A protein surface made mostly of loops poses an awkward chemical problem: aromatic rings, charged groups and exposed backbone lie side by side, and a binder has to suit them all while displacing water. The target here, an EndoU domain-containing protein from the Terrabacteria group, presents such a site to a nanobody of 117 residues.

Target sequence: MLDKKGMEHILTRHHPNYWDGSVKKTQSFFDSSMSVDDVQSAIGQVMRQNRDTLVQRGSQGMYQIRGNVNGVDYVLGMNRGRVGQFYPESP

Starting nanobody: QLQLVESGGGLVQAGGSLRLSCTASGSTYSAGWFRQGPGKEREFVAVIRRGDGSTYYVDSVKGRFTISRDNAKNTLYLQMNSLKSEDTAVYYCAALRKYSGIYELYWGKGTRVTVSS

All structures and effects on binding described here are computed predictions, with no laboratory measurement behind them. Each mutant is compared with the incumbent, the best design so far. Numbering runs sequentially along each chain, without an antibody scheme, and residues belong to the nanobody unless marked as the target's.

Does the Val47Ala mutant bind the target less well than the incumbent?

Result: Yes, it is predicted to bind less well. Val47 rests against target Trp19 and Asp20, and with alanine the complex cannot be modelled reliably. Removing two methyl groups probably leaves the tryptophan poorly supported, so valine stays.

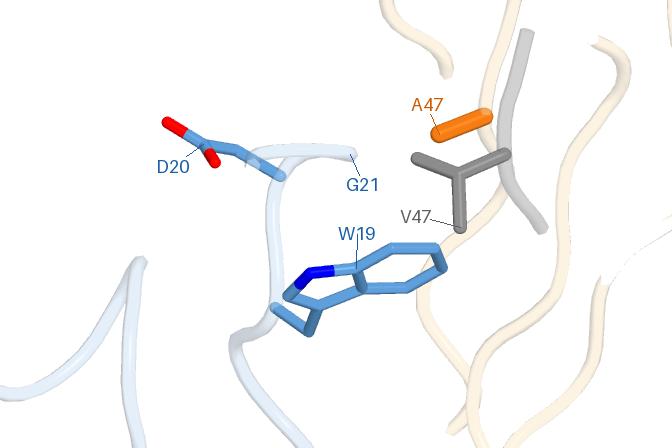
Val47Ala beside target Trp19, Asp20 and Gly21, with the old side chain gray, the new one orange and target residues blue. The close-ups each come from a single predicted structure, whose polar contacts are dashed; the description keeps to bonds found in a majority of the models.

Should Tyr103Met go into the affinity-maturation round?

Result: It is optional; predicted binding is about the same. Methionine keeps the tyrosine's contacts with target Pro16 and Phe29 but gives up target Asp31 and Ser32, including a hydrogen bond to the serine. New backbone hydrogen bonds from Ser30 and Gly51 may compensate, although Tyr56 and Leu105 lose some packing. Tyr103 is retained.

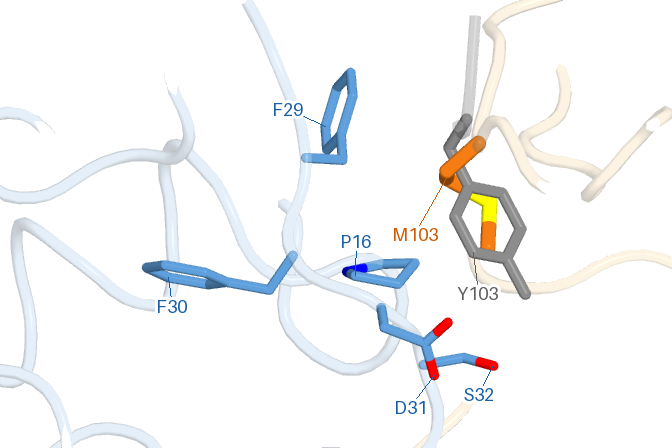
Tyr103Met with target Pro16, Phe29, Asp31 and Ser32.

Does binding get worse or better with Tyr56Asn?

Result: Most likely neither, according to the prediction. Tyr56 lies against target Asp20, which the shorter asparagine only grazes. This contact appears to contribute little, and the incumbent is unchanged.

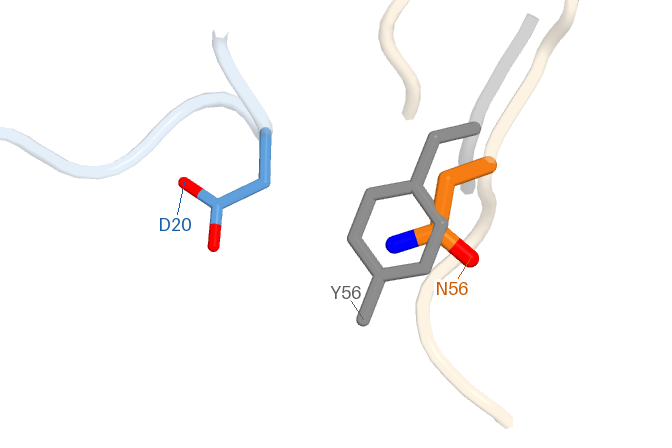
Tyr56Asn beside target Asp20.

Is binding to the target diminished in the Leu96Tyr mutant?

Result: Yes, predicted binding is diminished. Leu96 sits among target Pro16, Trp19 and Phe29, a nonpolar cluster well suited to leucine. The mutant has no dependable bound structure, perhaps because a longer, rigid ring with a polar tip cannot fit there. Leucine stays.

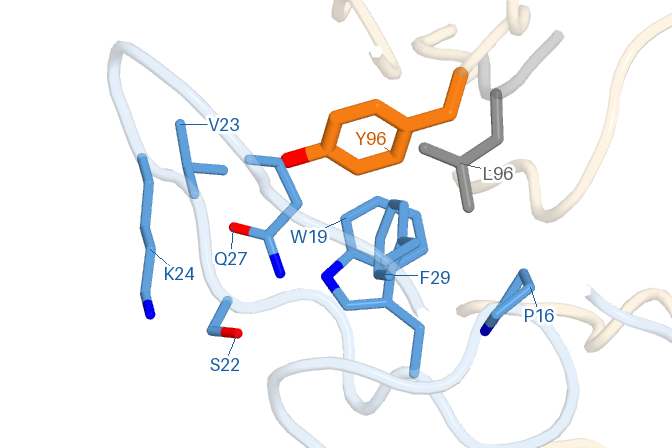
Leu96Tyr among target residues including Pro16, Trp19, Val23 and Phe29.

Is Leu105Phe worth synthesizing if the goal is tighter binding?

Result: No, it is expected to bind worse. Leu105 touches target Trp19 and Val23, whereas the mutant cannot be placed on the target with confidence. Both side chains are hydrophobic, so size or shape is the likelier difficulty. The mutation is set aside.

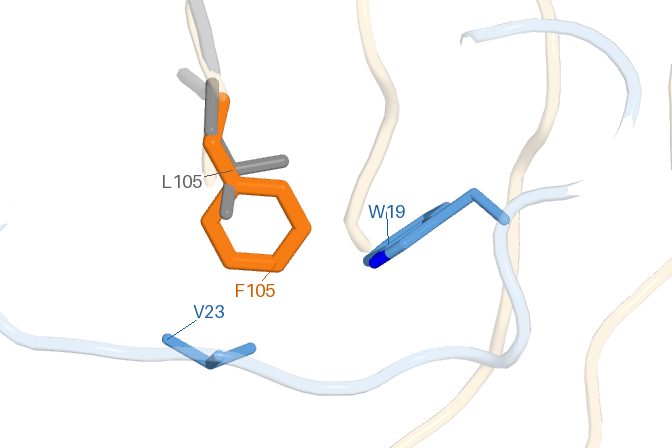
Leu105Phe beside target Trp19 and Val23.

Does the Ser30Thr mutant bind less well than the incumbent?

Result: No, it is predicted to bind far better. Threonine preserves serine's hydrogen bond to the backbone of target Pro16 and adds packing against target Trp19. Elsewhere, Ser100 meets target Pro91 and Ile102 meets target Pro88 and Ser90, while Val47 loses target Asp20 and Leu96 loses target Trp19. The extra methyl group may help this particular design settle onto the site, though the gain need not be wholly local. Ser30Thr is carried forward.

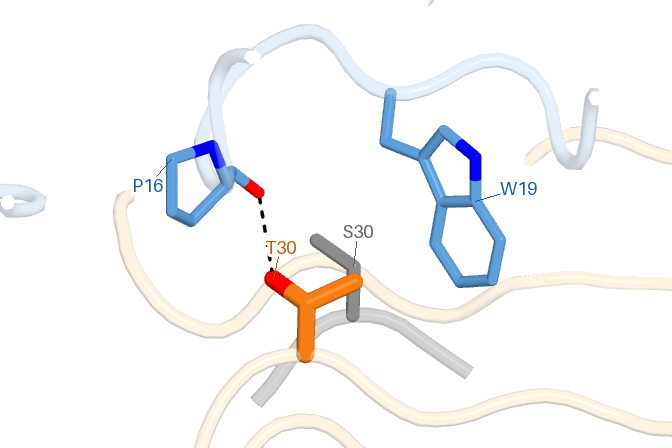
Ser30Thr beside target Pro16 and Trp19.

With Thr30 in place, should Leu105Phe go into the affinity-maturation round?

Result: No; it severely undermines predicted binding. Leucine's contacts with target Trp19 and Val23 again give way to an uncertain complex. Seeing this in two backgrounds strengthens the inference that the space suits a branched chain better than a broad ring. Leu105 remains.

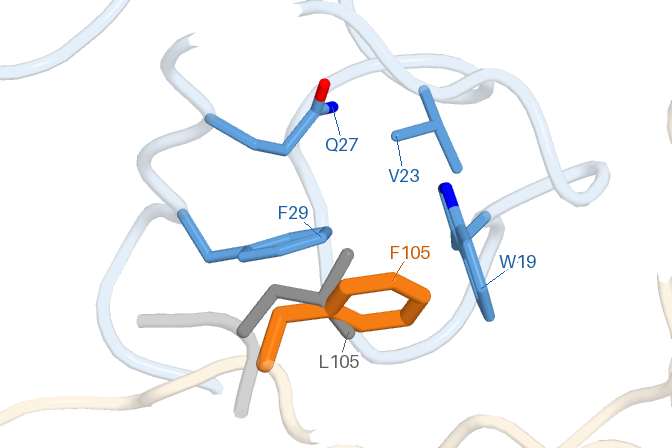
Leu105Phe with target Trp19, Val23, Gln27 and Phe29.

Does Tyr29Val make binding worse or better?

Result: Much worse, the prediction suggests. Tyr29 lies against target Pro16 and Ser32 and hydrogen-bonds to target Asn17, while valine makes no lasting contact. Ser100 and Ile102 also slip off target Pro91 and Pro88, and Tyr103 loses its backbone hydrogen bond to target Phe29, though it gains contact with target Phe30. Valine presumably lacks both the reach and the polar group needed, so tyrosine is kept.

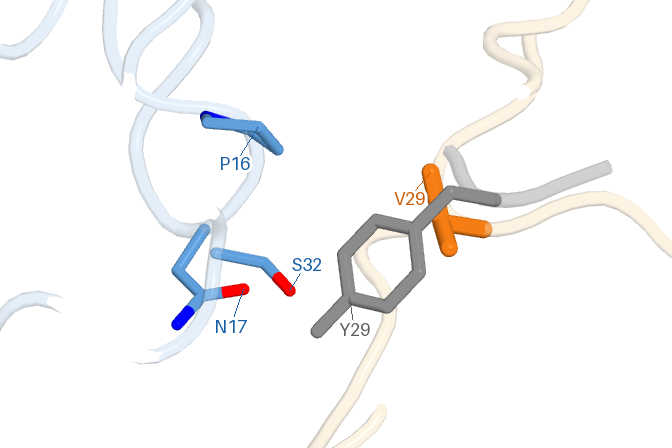
Tyr29Val with target Pro16, Asn17 and Ser32.

Is binding diminished in the Ile102Val mutant?

Result: No, computed binding is essentially undiminished. Ile102 touches target Pro88 and Ser90, whereas valine, one carbon smaller, has no consistent partner. Hydrogen bonds from Tyr103 and Glu104 disappear too, so the contacts do not readily explain the tolerance. The incumbent keeps Ile102.

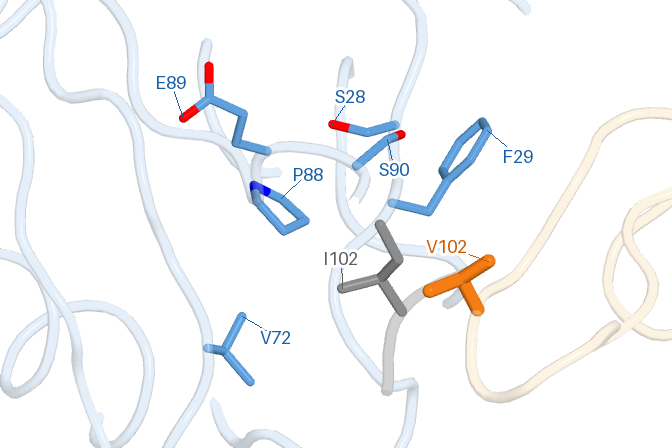
Ile102Val near target Phe29, Val72, Pro88 and Ser90.

Is Arg49Gln worth synthesizing for tighter binding?

Result: No, it is expected to bind far worse. Arg49 runs along target Asn17 and Tyr18 and hydrogen-bonds to the backbone of target Trp19. Glutamine still touches target Tyr18 but bonds to that residue's backbone instead. Neighbouring contacts rearrange, with Val47 leaving target Trp19 and Phe44 leaving target Asp20. The shorter side chain may hold this loop less favorably, and arginine stays.

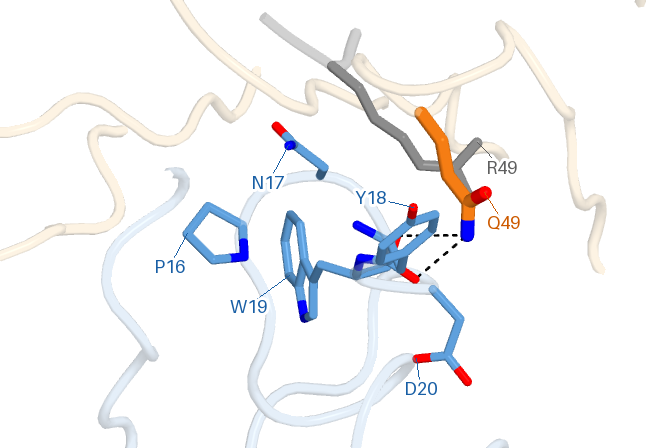
Arg49Gln along the target segment from Pro16 to Asp20.

Does the Lys98Arg mutant bind less well than the incumbent?

Result: No, it is modelled as binding better. Both residues form a salt bridge with target Asp31, so the contacts alone do not explain the gain. Arginine's flat guanidinium group may meet the carboxylate with better geometry. The incumbent becomes Ser30Thr + Lys98Arg.

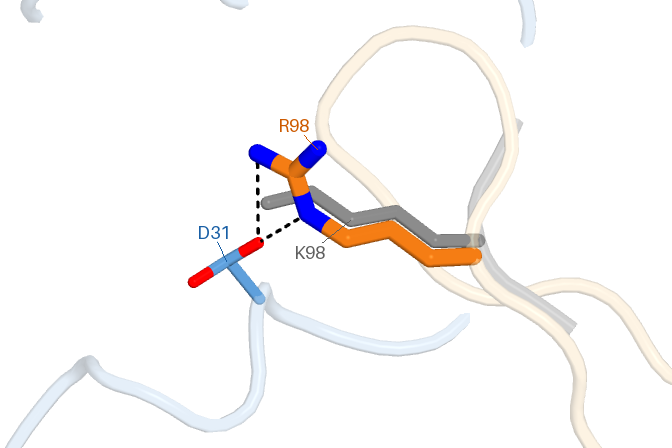
Lys98Arg beside target Asp31.

Should Thr30Asn go into the affinity-maturation round?

Result: No; predicted binding falls sharply. Thr30 hydrogen-bonds to the backbone of target Pro16 and touches target Trp19, but the asparagine mutant yields no trustworthy arrangement. An amide can also donate hydrogen bonds, yet it may be too long for a space that accommodates a small hydroxyl residue. Thr30 is retained.

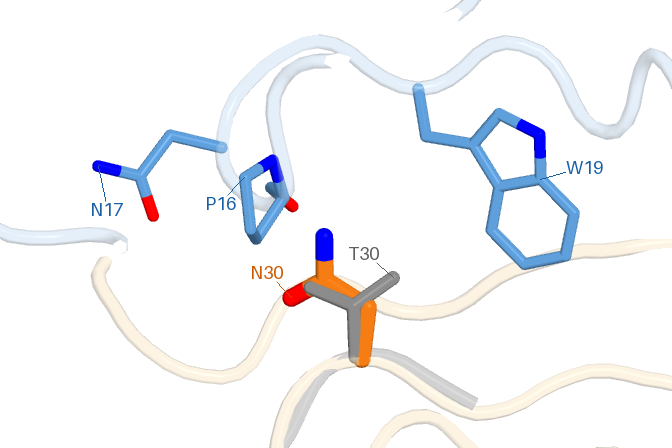
Thr30Asn laid onto the earlier design's pose, with target Pro16, Asn17 and Trp19.

Does binding get worse or better with Arg98Leu?

Result: Far worse, by prediction. Leucine cannot form the salt bridge to target Asp31 and finds no stable contact in its place. Tyr103 also loses its backbone hydrogen bond to target Phe29. Together with the lysine comparison, this suggests that positive charge matters here, and Arg98 stays.

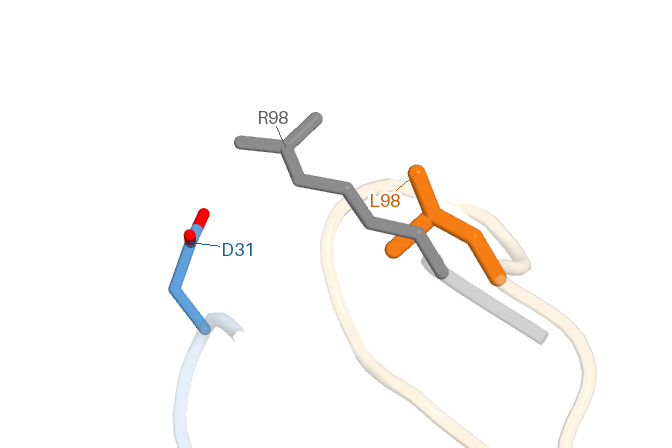
Arg98Leu beside target Asp31.

Is binding to the target diminished in the Arg49Met mutant?

Result: Yes, predicted binding is greatly diminished. Arg49 leans on target Tyr18 and bonds to the backbone of target Trp19; with methionine, the nanobody's placement becomes uncertain. Methionine is long and flexible but has no side-chain donor, which suggests that arginine's polar tip is important. The mutation is dropped.

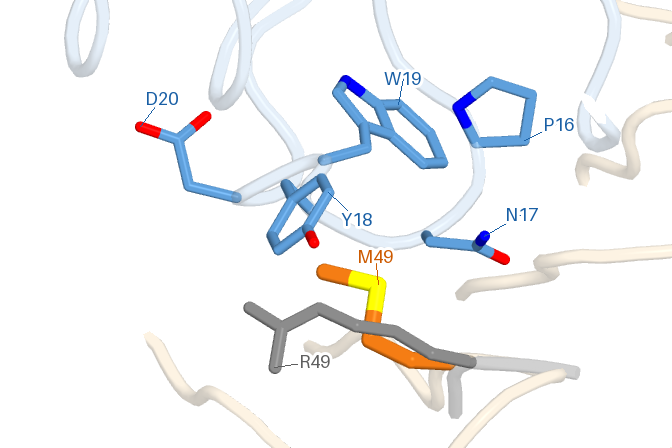
Arg49Met along the target segment from Pro16 to Asp20.

Is Glu104Leu worth synthesizing if the goal is tighter binding?

Result: Yes, likely so, as it is predicted to bind better. Glutamate's hydrogen bond to target Ser90 is exchanged for leucine packing against target Pro91. Tyr99 replaces Ser100 against that proline, and Ile102 leaves target Ser90. Covering a nonpolar ring may be worth more than a hydrogen bond for which water competes. The incumbent is now Ser30Thr + Lys98Arg + Glu104Leu.

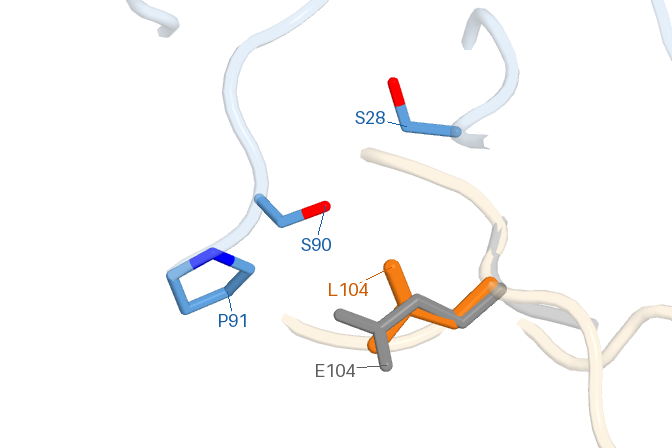
Glu104Leu with target Ser28, Ser90 and Pro91.

Does the Val47Leu mutant bind less well than the incumbent?

Result: No, it is predicted to bind about as well. Leucine keeps the contact with target Trp19 and reaches target Asp20, but Phe44 loses that aspartate and Arg49 loses target Tyr18. The changes may cancel out. This position seems to tolerate slight enlargement better than trimming, and Val47 stays.

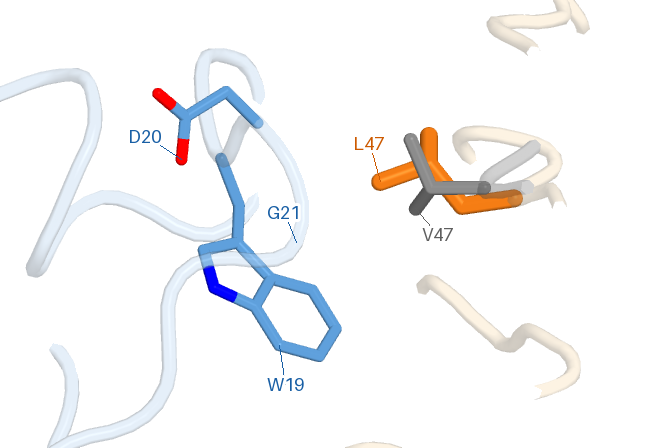
Val47Leu beside target Trp19, Asp20 and Gly21.

Should Arg49Gly go into the affinity-maturation round?

Result: No; it weakens computed binding. Removing the side chain removes both the packing against target Tyr18 and the hydrogen bond to the backbone of target Trp19. Leu96 and Leu104 also lose touch with target Trp19 and Pro91, respectively, so arginine may steady the wider interface. It is kept.

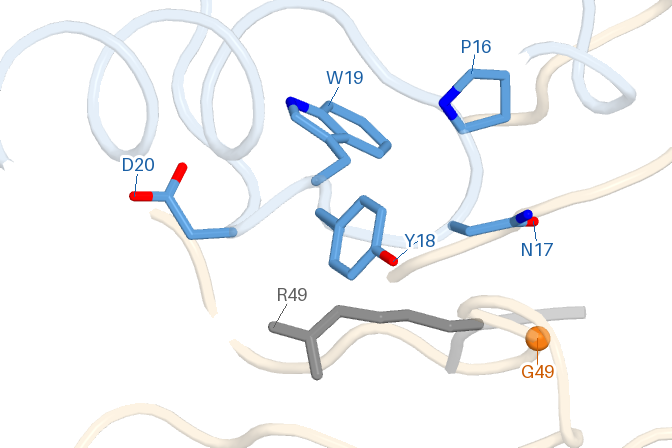
Arg49Gly along the target segment from Pro16 to Asp20.

Does Ile102Thr make binding worse or better?

Result: Much worse, according to the prediction. Isoleucine's contact with target Pro88 is replaced by a hydrogen bond from threonine to the backbone of target Phe29. Tyr103 loses its own backbone bond to that residue and its packing against target Asp31, while Tyr99 leaves target Pro91. Since similarly sized valine is tolerated in an earlier background despite losing some of the same contacts, polarity is the more plausible cause. Ile102 remains.

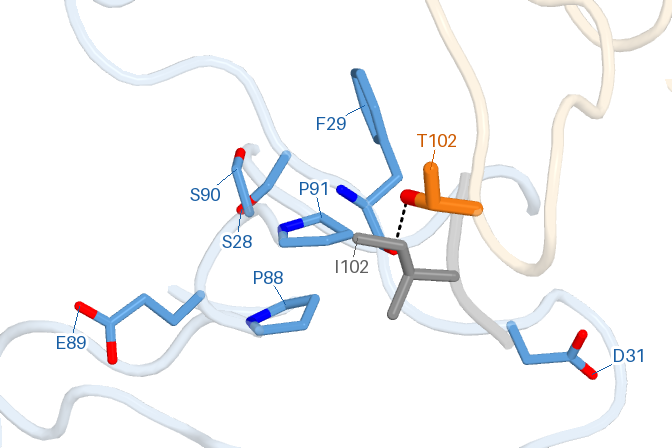
Ile102Thr near target Phe29, Asp31, Pro88 and Pro91.

Is binding diminished in the Thr30Ser mutant?

Result: No, predicted binding is about the same. Serine holds the hydrogen bond to the backbone of target Pro16 and loses the packing against target Trp19, while Val47 regains target Asp20. The contacts do not explain why a methyl group so valuable earlier is dispensable now. Possibly Arg98 and Leu104 stabilize the complex enough to make it redundant. The incumbent keeps Thr30.

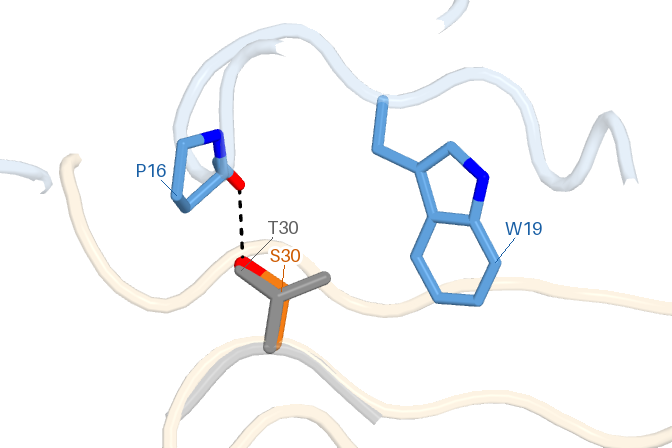
Thr30Ser beside target Pro16 and Trp19.

The highest-ranked design in the series is Ser30Thr + Lys98Arg + Glu104Leu. It is predicted to bind far better than the starting nanobody, and its interface is modelled with confidence.

Final nanobody: QLQLVESGGGLVQAGGSLRLSCTASGSTYTAGWFRQGPGKEREFVAVIRRGDGSTYYVDSVKGRFTISRDNAKNTLYLQMNSLKSEDTAVYYCAALRRYSGIYLLYWGKGTRVTVSS

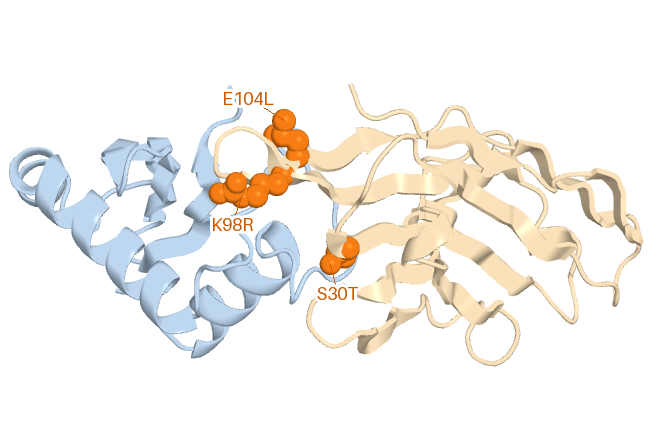
The whole final complex, with the target pale blue, the nanobody pale orange and the side chains that differ from the start as orange spheres.

Against this target, the predictions favor a binder that combines hydrogen bonds with closely fitted packing along the target loop from Pro16 to Val23. That means tyrosine at position 29, a small hydroxyl residue at 30 and arginine at 49. Threonine is the safer choice at 30, although serine matches it in the final background. Around target Trp19, they favor medium aliphatic side chains: valine or leucine at 47, and leucine at 96 and 105. Phe34, Phe44 and Trp107 also line this loop, but their contributions are untested.

Beyond that loop, the predictions favor a positive charge at 98, preferably arginine, facing target Asp31, and nonpolar residues at 102 and 104 near target Pro88 and Pro91. Positions 56 and 103 accept asparagine and methionine, respectively. The changes to avoid, on predicted binding, are aromatic bulk at 96 or 105, cutting back the side chain at 29 or 47, asparagine at 30, threonine at 102, and neutral replacements for the arginines at 49 and 98.